Biochemist: The target is the flagellar protein FliT from Planctomycetota: MQNNTTEVLTDEDARQMTAYLEDLMSRQIQKLQQYDLDAAMRIAEESQSLSEKITQASILSRPGFEEQRDRIQGLYKELCLTIASQRHEVSDKLGQIRTGLRTLGTYAGK

The starting nanobody, numbered sequentially like the target, is: QVQLVESGGGLVQVGGSLRLSCVVSGSFSSNDIMGWYRQAPGKRREMVADILSDDYIYYAGSVKGRFTISRDNAKKTSYLQMNNVKPEDTGVYYCRLLNVGTYWGQGTQVTVSS

This is the structural model for those sequences.
Amino acid sequence: MQNNTTEVLTDEDARQMTAYLEDLMSRQIQKLQQYDLDAAMRIAEESQSLSEKITQASILSRPGFEEQRDRIQGLYKELCLTIASQRHEVSDKLGQIRTGLRTLGTYAGK
Amino acid sequence: QVQLVESGGGLVQVGGSLRLSCVVSGSFSSNDIMGWYRQAPGKRREMVADILSDDYIYYAGSVKGRFTISRDNAKKTSYLQMNNVKPEDTGVYYCRLLNVGTYWGQGTQVTVSS
């Protein structure tokens, strides 16, 4: 128990912070997959804040945190792939809408 | 130069309610994680709740649905509303601020009497 006002982050604290980041990143991916971009952006703000703390405290380079680092790196890759996939799908759908409306443009042009 | 001061502990009857407060003095950011932990006699200190923001809150399974953590960043304060308390909730409750370091309050006793 501390009568001191300052303590170094324990490994238990560090594991808790990485677990929270993993949870936020998983929720972010889920919201992107649902095309709920407002929710995804709100989660992204929180996960960025937590990631900055984890980086500043050098948590992912601690001995014994190799699994947490690998999982977080995997989640980051999944996030990037989800974003890329959604951009392609939206582009394809916009192209289909434009093609489907081409007849209407012909009438308006005449 | 961060200090945390808890208040609101005391004696409460089983099924009753109690509200704990923790005020932070010194350096504080809305990005800091605020939390409440507890330690029962002969047991290890355990997490009760952590609040990252109003939308991102984590509870221990034993208190979920009964306790509510909240924060007021303008007042640098976190609150733990304890409802429907049980004998197993007895212990010393500690406020925690978590950023690149860990800061603890001195604790406040909560005793649940049957």
């Amino acid at each position: 128990m501390q009568n001191n006002t300052t303590e170094v982050l324990t490994d238990e604290d560090a594991r808790q912070m990485t677990a929270y980041l993993e949870d936020l990143m998983s929720r972010q991916i889920q919201k992107l997959q649902q095309y709920d971009l407002d929710a995804a952006m709100r989660i992204a703000e929180e996960s960025q804040s937590l990631s900055e703390k984890i980086t500043q405290a050098s948590i992912l380079s601690r001995p014994g945190f190799e699994e947490q680092r690998d999982r977080i790196q995997g989640l980051y890759k999944e996030l990037c792939l989800t974003i890329a996939s959604q951009r392609h799908e939206v582009s394809d759908k916009l192209g289909q809408i434009r093609t489907g409306l081409r007849t209407l443009g012909t009438y308006a042009g005449k | 130069q961060v200090q945390l001061v808890e208040s609101g502990g005391g004696l409460v009857q089983v099924g009753g309610s109690l509200r704990l407060s923790c005020v932070v003095s010194g350096s504080f950011s809305s990005n800091d994680i605020m939390g409440w932990y507890r330690q029962a006699p002969g047991k290890r200190r355990e997490m009760v709740a952590d609040i990252l923001s109003d939308d991102y809150i984590y509870y221990a399974g034993s208190v979920k649905g009964r306790f509510t953590i909240s924060r007021d960043n303008a007042k640098k304060t976190s609150y733990l509303q304890m409802n429907n308390v049980k004998p197993e909730d007895t212990g010393v409750y500690y406020c925690r601020l978590l950023n690149v370091g860990t800061y603890w309050g001195q604790g406040t006793q909560v005793t649940v009497s049957s």

All structures and binding outcomes here are computed, not measured.

The first round is Val100→Leu + Thr102→Asn in the binder's CDR3. Val100 rests on target Gln56, while Thr102 pairs backbones with Glu7 and hydrogen-bonds to Asp13. Is the binder likely to get stickier?

Structural biologist: No, likely far less sticky. No reliable pose emerges. Asparagine may disturb threonine's hydrogen bonds, but the two effects can't be separated.

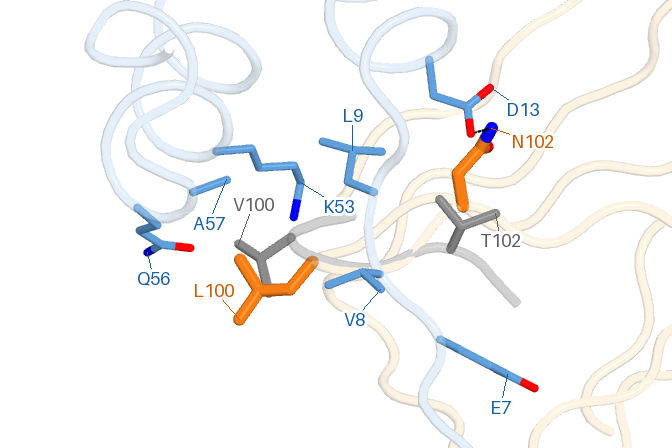
Val100→Leu + Thr102→Asn near target Glu7, Asp13 and Gln56, with old side chains gray, new ones orange and target residues blue. Each close-up shows one of several predicted models, with close polar atoms joined by dashes; the text follows the consensus of the predictions, so the two can differ.

Biochemist: Next is Leu98→Ile + Asn99→His in CDR3. Leu98 lies against target Leu9 and Met17; Asn99 grazes both, and Lys53. Would this bind less well than the running best?

Structural biologist: Yes, much less well, by prediction. Its placement is uncertain; altered branching or a bulky ring might not suit this greasy patch.

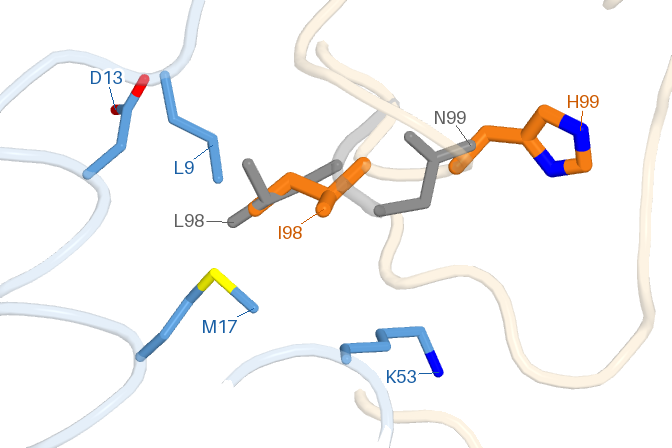
Leu98→Ile + Asn99→His, overlaid on the earlier pose, near target Leu9, Met17 and Lys53.

Biochemist: Take Tyr58→Val + Tyr103→Trp. In CDR2, Tyr58 contacts target Tyr20 and Asp23, hydrogen-bonding to the latter. In CDR3, Tyr103 covers target Thr5 and Thr6. Is the binder improved?

Structural biologist: It appears not; predicted binding hardly changes, so the starting design stays. Val58 keeps only Tyr20, and Trp103 meets Thr5 and Glu7. Gains elsewhere, including a hydrogen bond from binder Asp50 to target Gln16, may offset lost packing.

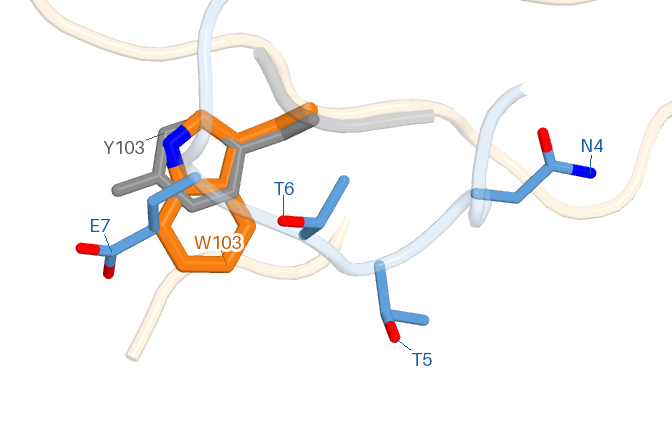
Tyr103→Trp beside target Thr5, Thr6 and Glu7.

Biochemist: Asp55, in CDR2, brushes target Arg42, and Gly101, in CDR3, skims Glu7 and Leu9. Would Asp55→Gly + Gly101→Ser be expected to raise or lower binding?

Structural biologist: Lower it, most likely. The model finds no dependable pose, and such faint original contacts don't explain why.

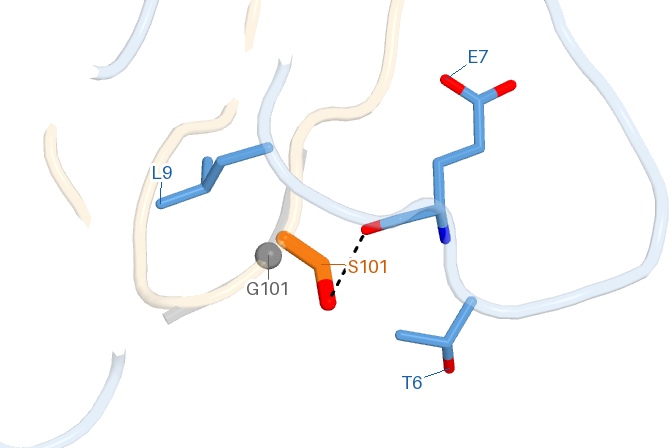
Gly101→Ser near target Thr6, Glu7 and Leu9.

Biochemist: Now Asp55→Ile + Tyr56→Ser in CDR2. Asp55 only brushes Arg42, while Tyr56 lies against target Leu24, Ile43 and Glu46. Likely stickier?

Structural biologist: Yes, likely stickier, and this becomes the running best. Ile55 leans on Arg42 and Glu46, its backbone hydrogen-bonding to target Arg27. Ser56 hydrogen-bonds to Arg27 and Glu46. Isoleucine probably suits the hydrocarbon stems of those charged helix residues, while serine satisfies polar tips.

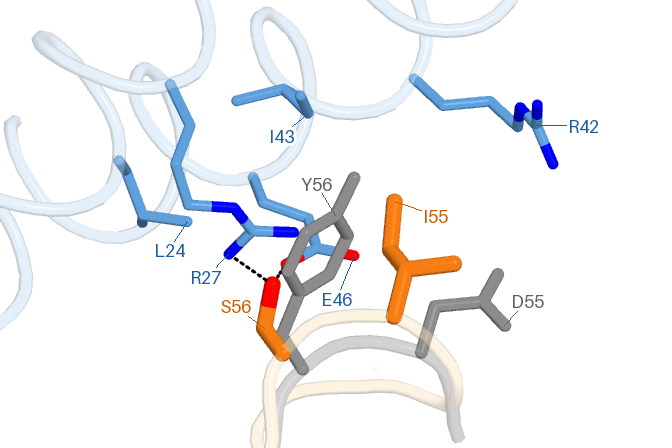
Asp55→Ile + Tyr56→Ser among target Arg27, Arg42 and Glu46.

Biochemist: Consider Asp32→Trp + Tyr58→Arg. Asp32, in CDR1, hardly reaches target Lys53; Tyr58 sits on Tyr20 and bonds to Asp23. Would this bind less well?

Structural biologist: Yes, it is predicted to bind far less well, with no convincing pose. Arginine could pair with Asp23, but may be repelled by the target's nearby Arg27. Tryptophan's bulk could also interfere.

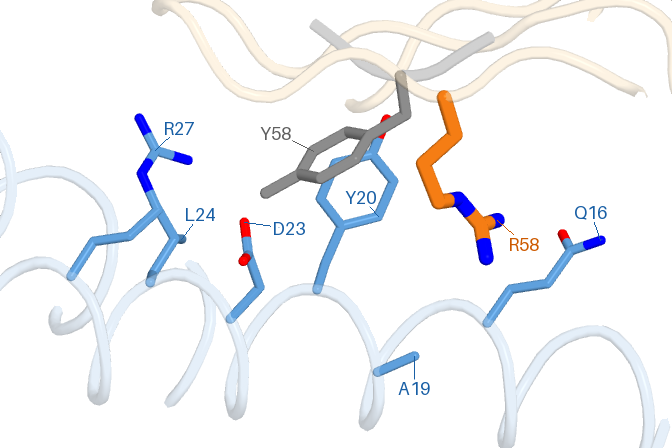
Tyr58→Arg near target Tyr20, Asp23 and Arg27.

Biochemist: Is the binder improved by Tyr58→Phe + Gly101→Ser? Tyr58 has that Asp23 bond, and Gly101 skims the target's N-terminal loop.

Structural biologist: It appears not; modelled binding worsens. Phe58 touches Tyr20, Asp23 and Leu24 but lacks the hydroxyl for hydrogen bonding, and Ser101 adds no firm contact. The lost bond may matter, though the valine variant managed without it.

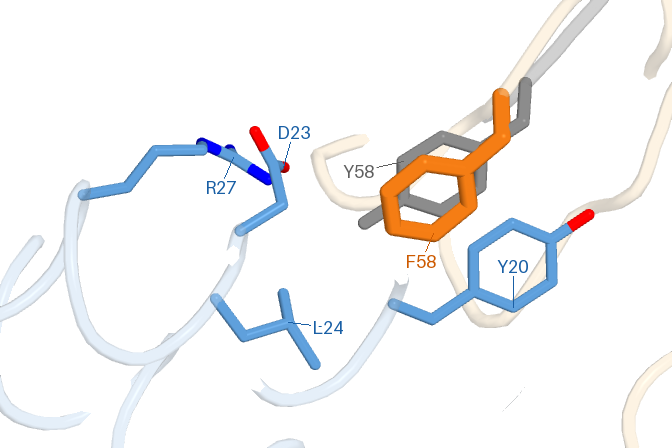
Tyr58→Phe beside target Tyr20, Asp23 and Leu24.

Biochemist: Val100 rests on Gln56, and Tyr103 now touches just Thr6. Would Val100→Leu + Tyr103→Met be expected to raise or lower binding?

Structural biologist: Raise it, most likely, giving a new running best. The longer Leu100 spans Lys53 and Gln56 on a target helix, and flexible Met103 covers Thr5 and Thr6. Both plausibly improve packing. Since leucine is accommodated here, Asn102 looks the likelier problem in the first round.

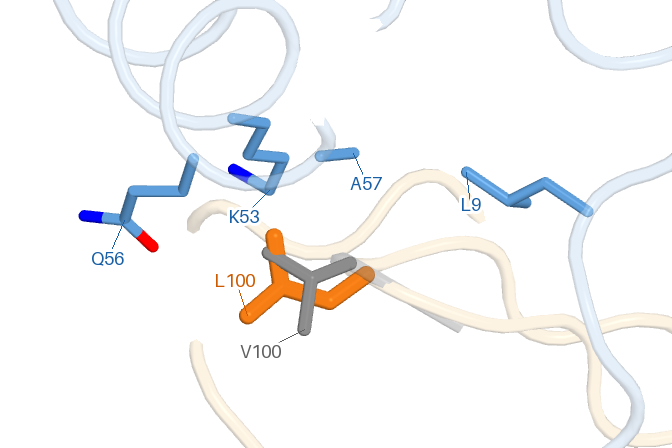
Val100→Leu near target Lys53 and Gln56.

Biochemist: Is Tyr58→Phe + Leu100→Val likely to make it stickier? Tyr58 holds Tyr20 and Asp23, and Leu100 spans Lys53 and Gln56.

Structural biologist: No, likely much less sticky. Phe58 loses the hydrogen bond and Val100 no longer reaches Lys53. Binder Leu52 also slips off Tyr20, and Ile55 off Glu46, so several losses probably add up.

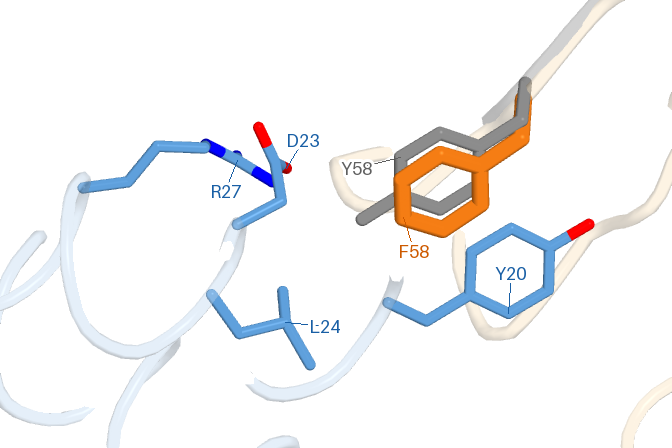
Tyr58→Phe against target Tyr20 and Asp23.

Biochemist: Ser56 now hydrogen-bonds to Glu46 alone, and Thr102 to Asp13 and the Glu7 backbone. Would Ser56→His + Thr102→Asp bind less well?

Structural biologist: Yes, far less well in the prediction, with no settled pose. Aspartate would put negative charge beside the target's acidic Asp13 and Glu7, a plausible repulsion, though histidine may contribute.

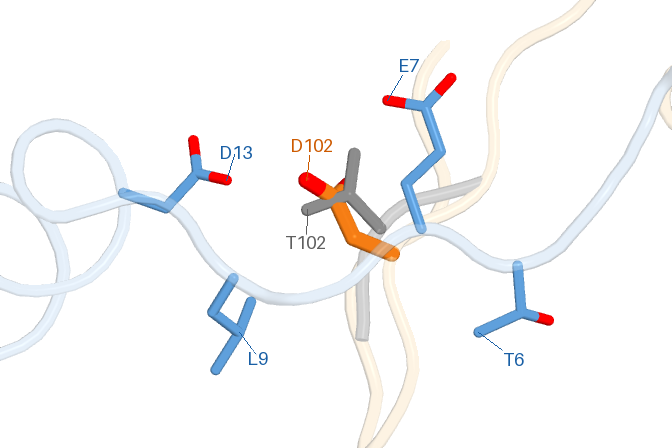
Thr102→Asp, overlaid on the earlier pose, near target Glu7 and Asp13.

Biochemist: Next comes Ile55→Glu + Asn99→Gly. Ile55 contacts Arg42, Ile43 and Glu46, with its backbone bonded to Arg27; Asn99 grazes Leu9, Met17 and Lys53. An improvement?

Structural biologist: It appears not; computed binding worsens sharply. Glu55 holds no lasting contact and Gly99 stays marginal, although binder Ile33 and Leu52 gain packing. A carboxylate probably fits poorly beside Ile43 and Glu46, despite the nearby arginines.

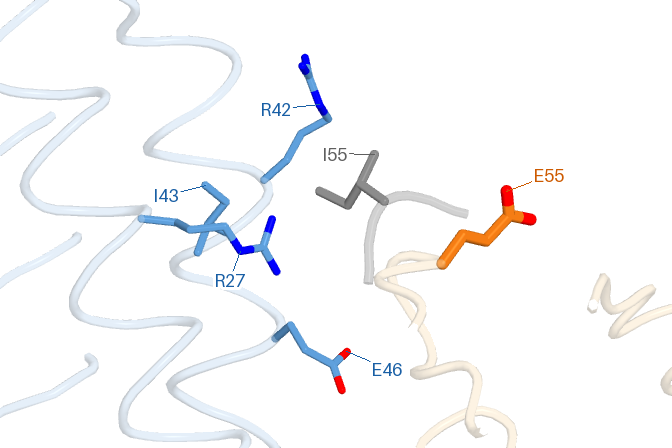
Ile55→Glu among target Arg27, Arg42, Ile43 and Glu46.

Biochemist: Would Ser56→Asn + Leu98→Tyr be expected to raise or lower binding? Ser56 bonds to Glu46, and Leu98 nestles against Met17 and Leu9.

Structural biologist: Lower it greatly, most likely. The pose is unreliable. Both side chains grow, so crowding at either site is plausible.

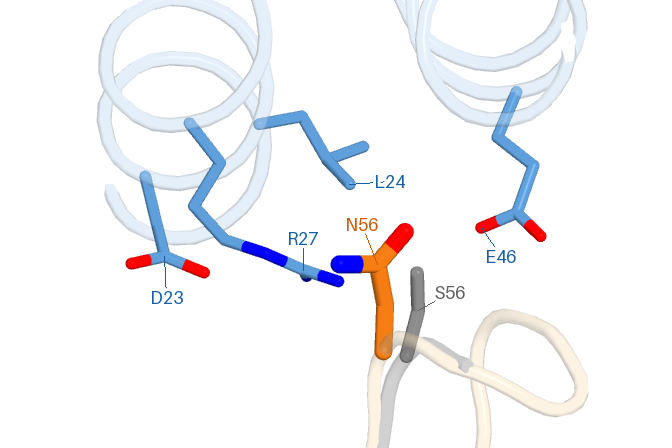
Ser56→Asn, overlaid on the earlier pose, near target Arg27 and Glu46.

Biochemist: What about Tyr58→Arg + Met103→Gln? Tyr58 sits on Tyr20 and Asp23, and Met103 on Thr5 and Thr6. Likely stickier?

Structural biologist: No, likely far less sticky, and the model can't place it with confidence. Arg58 recurring in a large drop makes it suspect, though the more polar glutamine may also pack poorly.

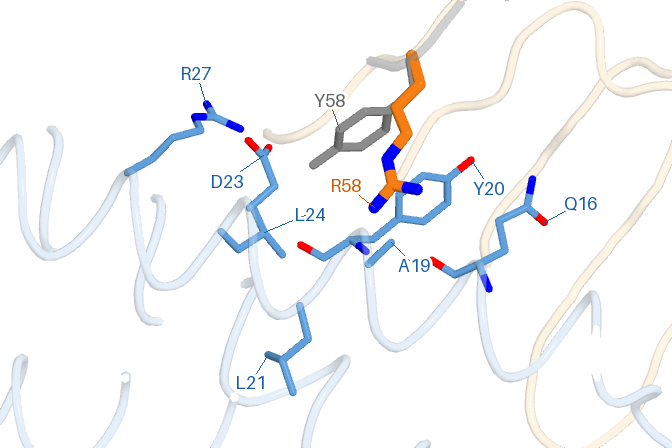
Tyr58→Arg, overlaid on the earlier pose, near target Tyr20, Asp23 and Arg27.

Biochemist: Ser56→Gly + Met103→Tyr changes the residue bonded to Glu46 and the one covering Thr5 and Thr6. Would it bind less well?

Structural biologist: Yes, less well, as modelled. Gly56 makes no stable contact and Tyr103 keeps only Thr6. A new hydrogen bond from binder Trp104 to Glu7 apparently doesn't compensate.

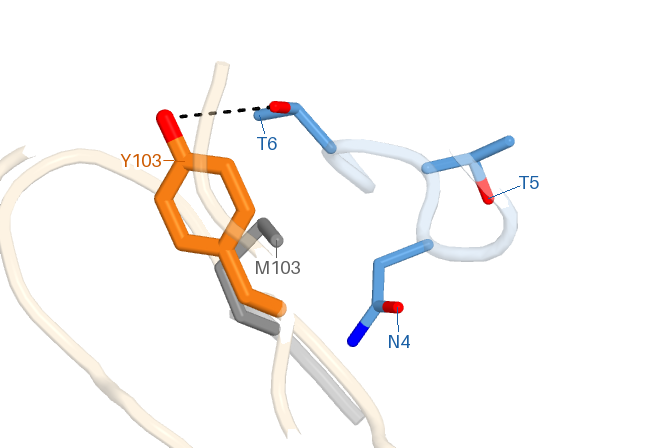
Met103→Tyr beside target Thr5 and Thr6.

Biochemist: Is the binder improved by Ile55→Asp + Met103→Tyr? These restore starting residues where Ile55 meets Arg27, Arg42, Ile43 and Glu46, and Met103 meets the two threonines.

Structural biologist: It appears not; predicted binding falls steeply, with no trustworthy pose. Tyr103 came with a milder loss last round, which hints that an acid at 55 is again costly.

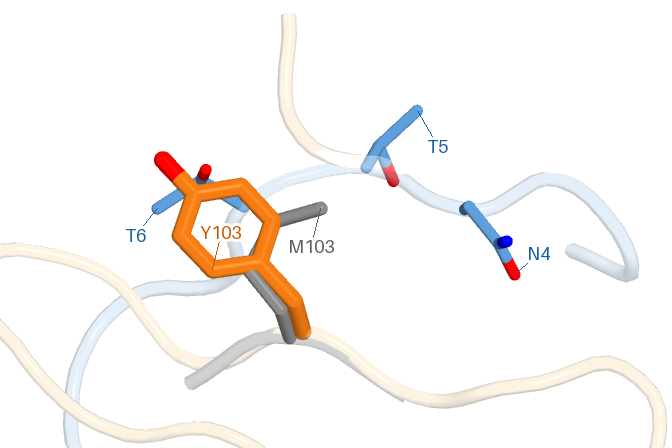
Met103→Tyr, overlaid on the earlier pose, near target Thr5 and Thr6.

Biochemist: Asn99 grazes Leu9, Met17 and Lys53, and Gly101 skims Thr6, Glu7 and Leu9. Would Asn99→Gly + Gly101→Thr be expected to raise or lower binding?

Structural biologist: Raise it, most likely, making this the running best. Thr101 settles against Thr6, perhaps helped by the methyl group that serine lacks. Gly99 remains peripheral but may let the loop adjust. Binder Ile33 gains contact with Tyr20, and Leu98 with Asp13. Neither substitution can take sole credit.

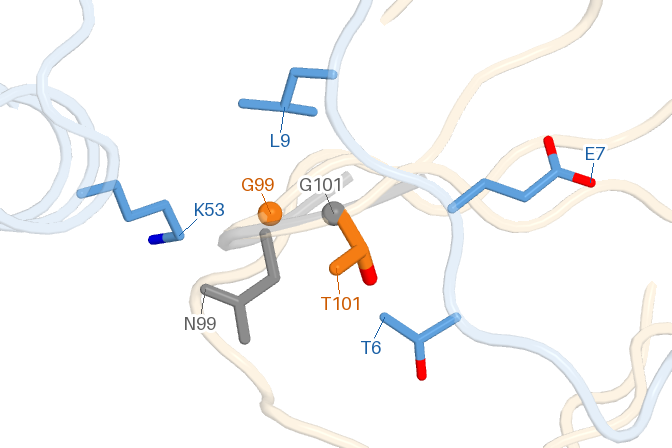
Asn99→Gly + Gly101→Thr near target Thr6, Glu7, Leu9 and Lys53.

Biochemist: Which design comes out best overall?

Structural biologist: That one, carrying Asp55→Ile + Tyr56→Ser + Asn99→Gly + Val100→Leu + Gly101→Thr + Tyr103→Met. It has a confidently modelled interface and is predicted to bind far better than the start: QVQLVESGGGLVQVGGSLRLSCVVSGSFSSNDIMGWYRQAPGKRREMVADILSDISIYYAGSVKGRFTISRDNAKKTSYLQMNNVKPEDTGVYYCRLLGLTTMWGQGTQVTVSS

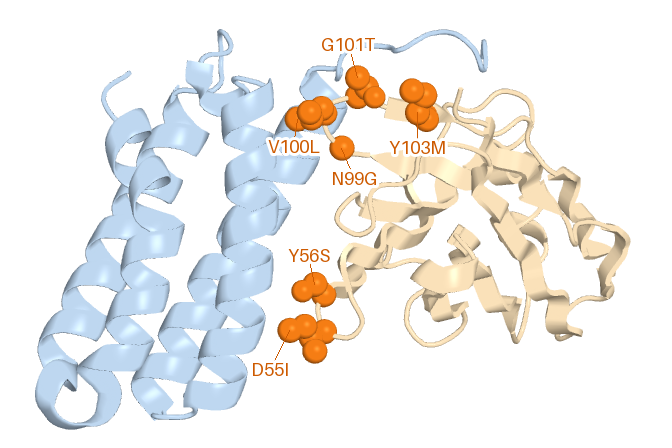
The final complex, with the target pale blue, the binder pale orange and side chains differing from the start as orange spheres.

Biochemist: What does this target want from a binder?

Structural biologist: The predictions favor nonpolar packing bordered by hydrogen bonds, though paired substitutions leave individual preferences tentative. Target Tyr20 is central, surrounded by binder Ile33, Asp50, Leu52 and Tyr58, the last also bonding to Asp23. Binder Tyr37, Asp50 and Arg96 hydrogen-bond to Gln16, and Arg96 forms a salt bridge with Asp13. These were retained throughout, and only Tyr58 among them was varied.

In CDR2, they favor hydrophobic isoleucine at 55 against target Arg42 and Glu46, paired with small, polar serine at 56, although the serine's bonds don't persist in the final model. In CDR3, they favor leucines at 98 and 100 for the target's helices, and Thr101, Thr102 and Met103 along its N-terminal loop, with room for glycine at 99.

They argue against acids at 55 or 102, asparagine at 102, arginine or phenylalanine at 58, serine at 101, and isoleucine or tyrosine at 98. A nearby opposite charge on the target does not seem reason enough to give up a well-packed side chain.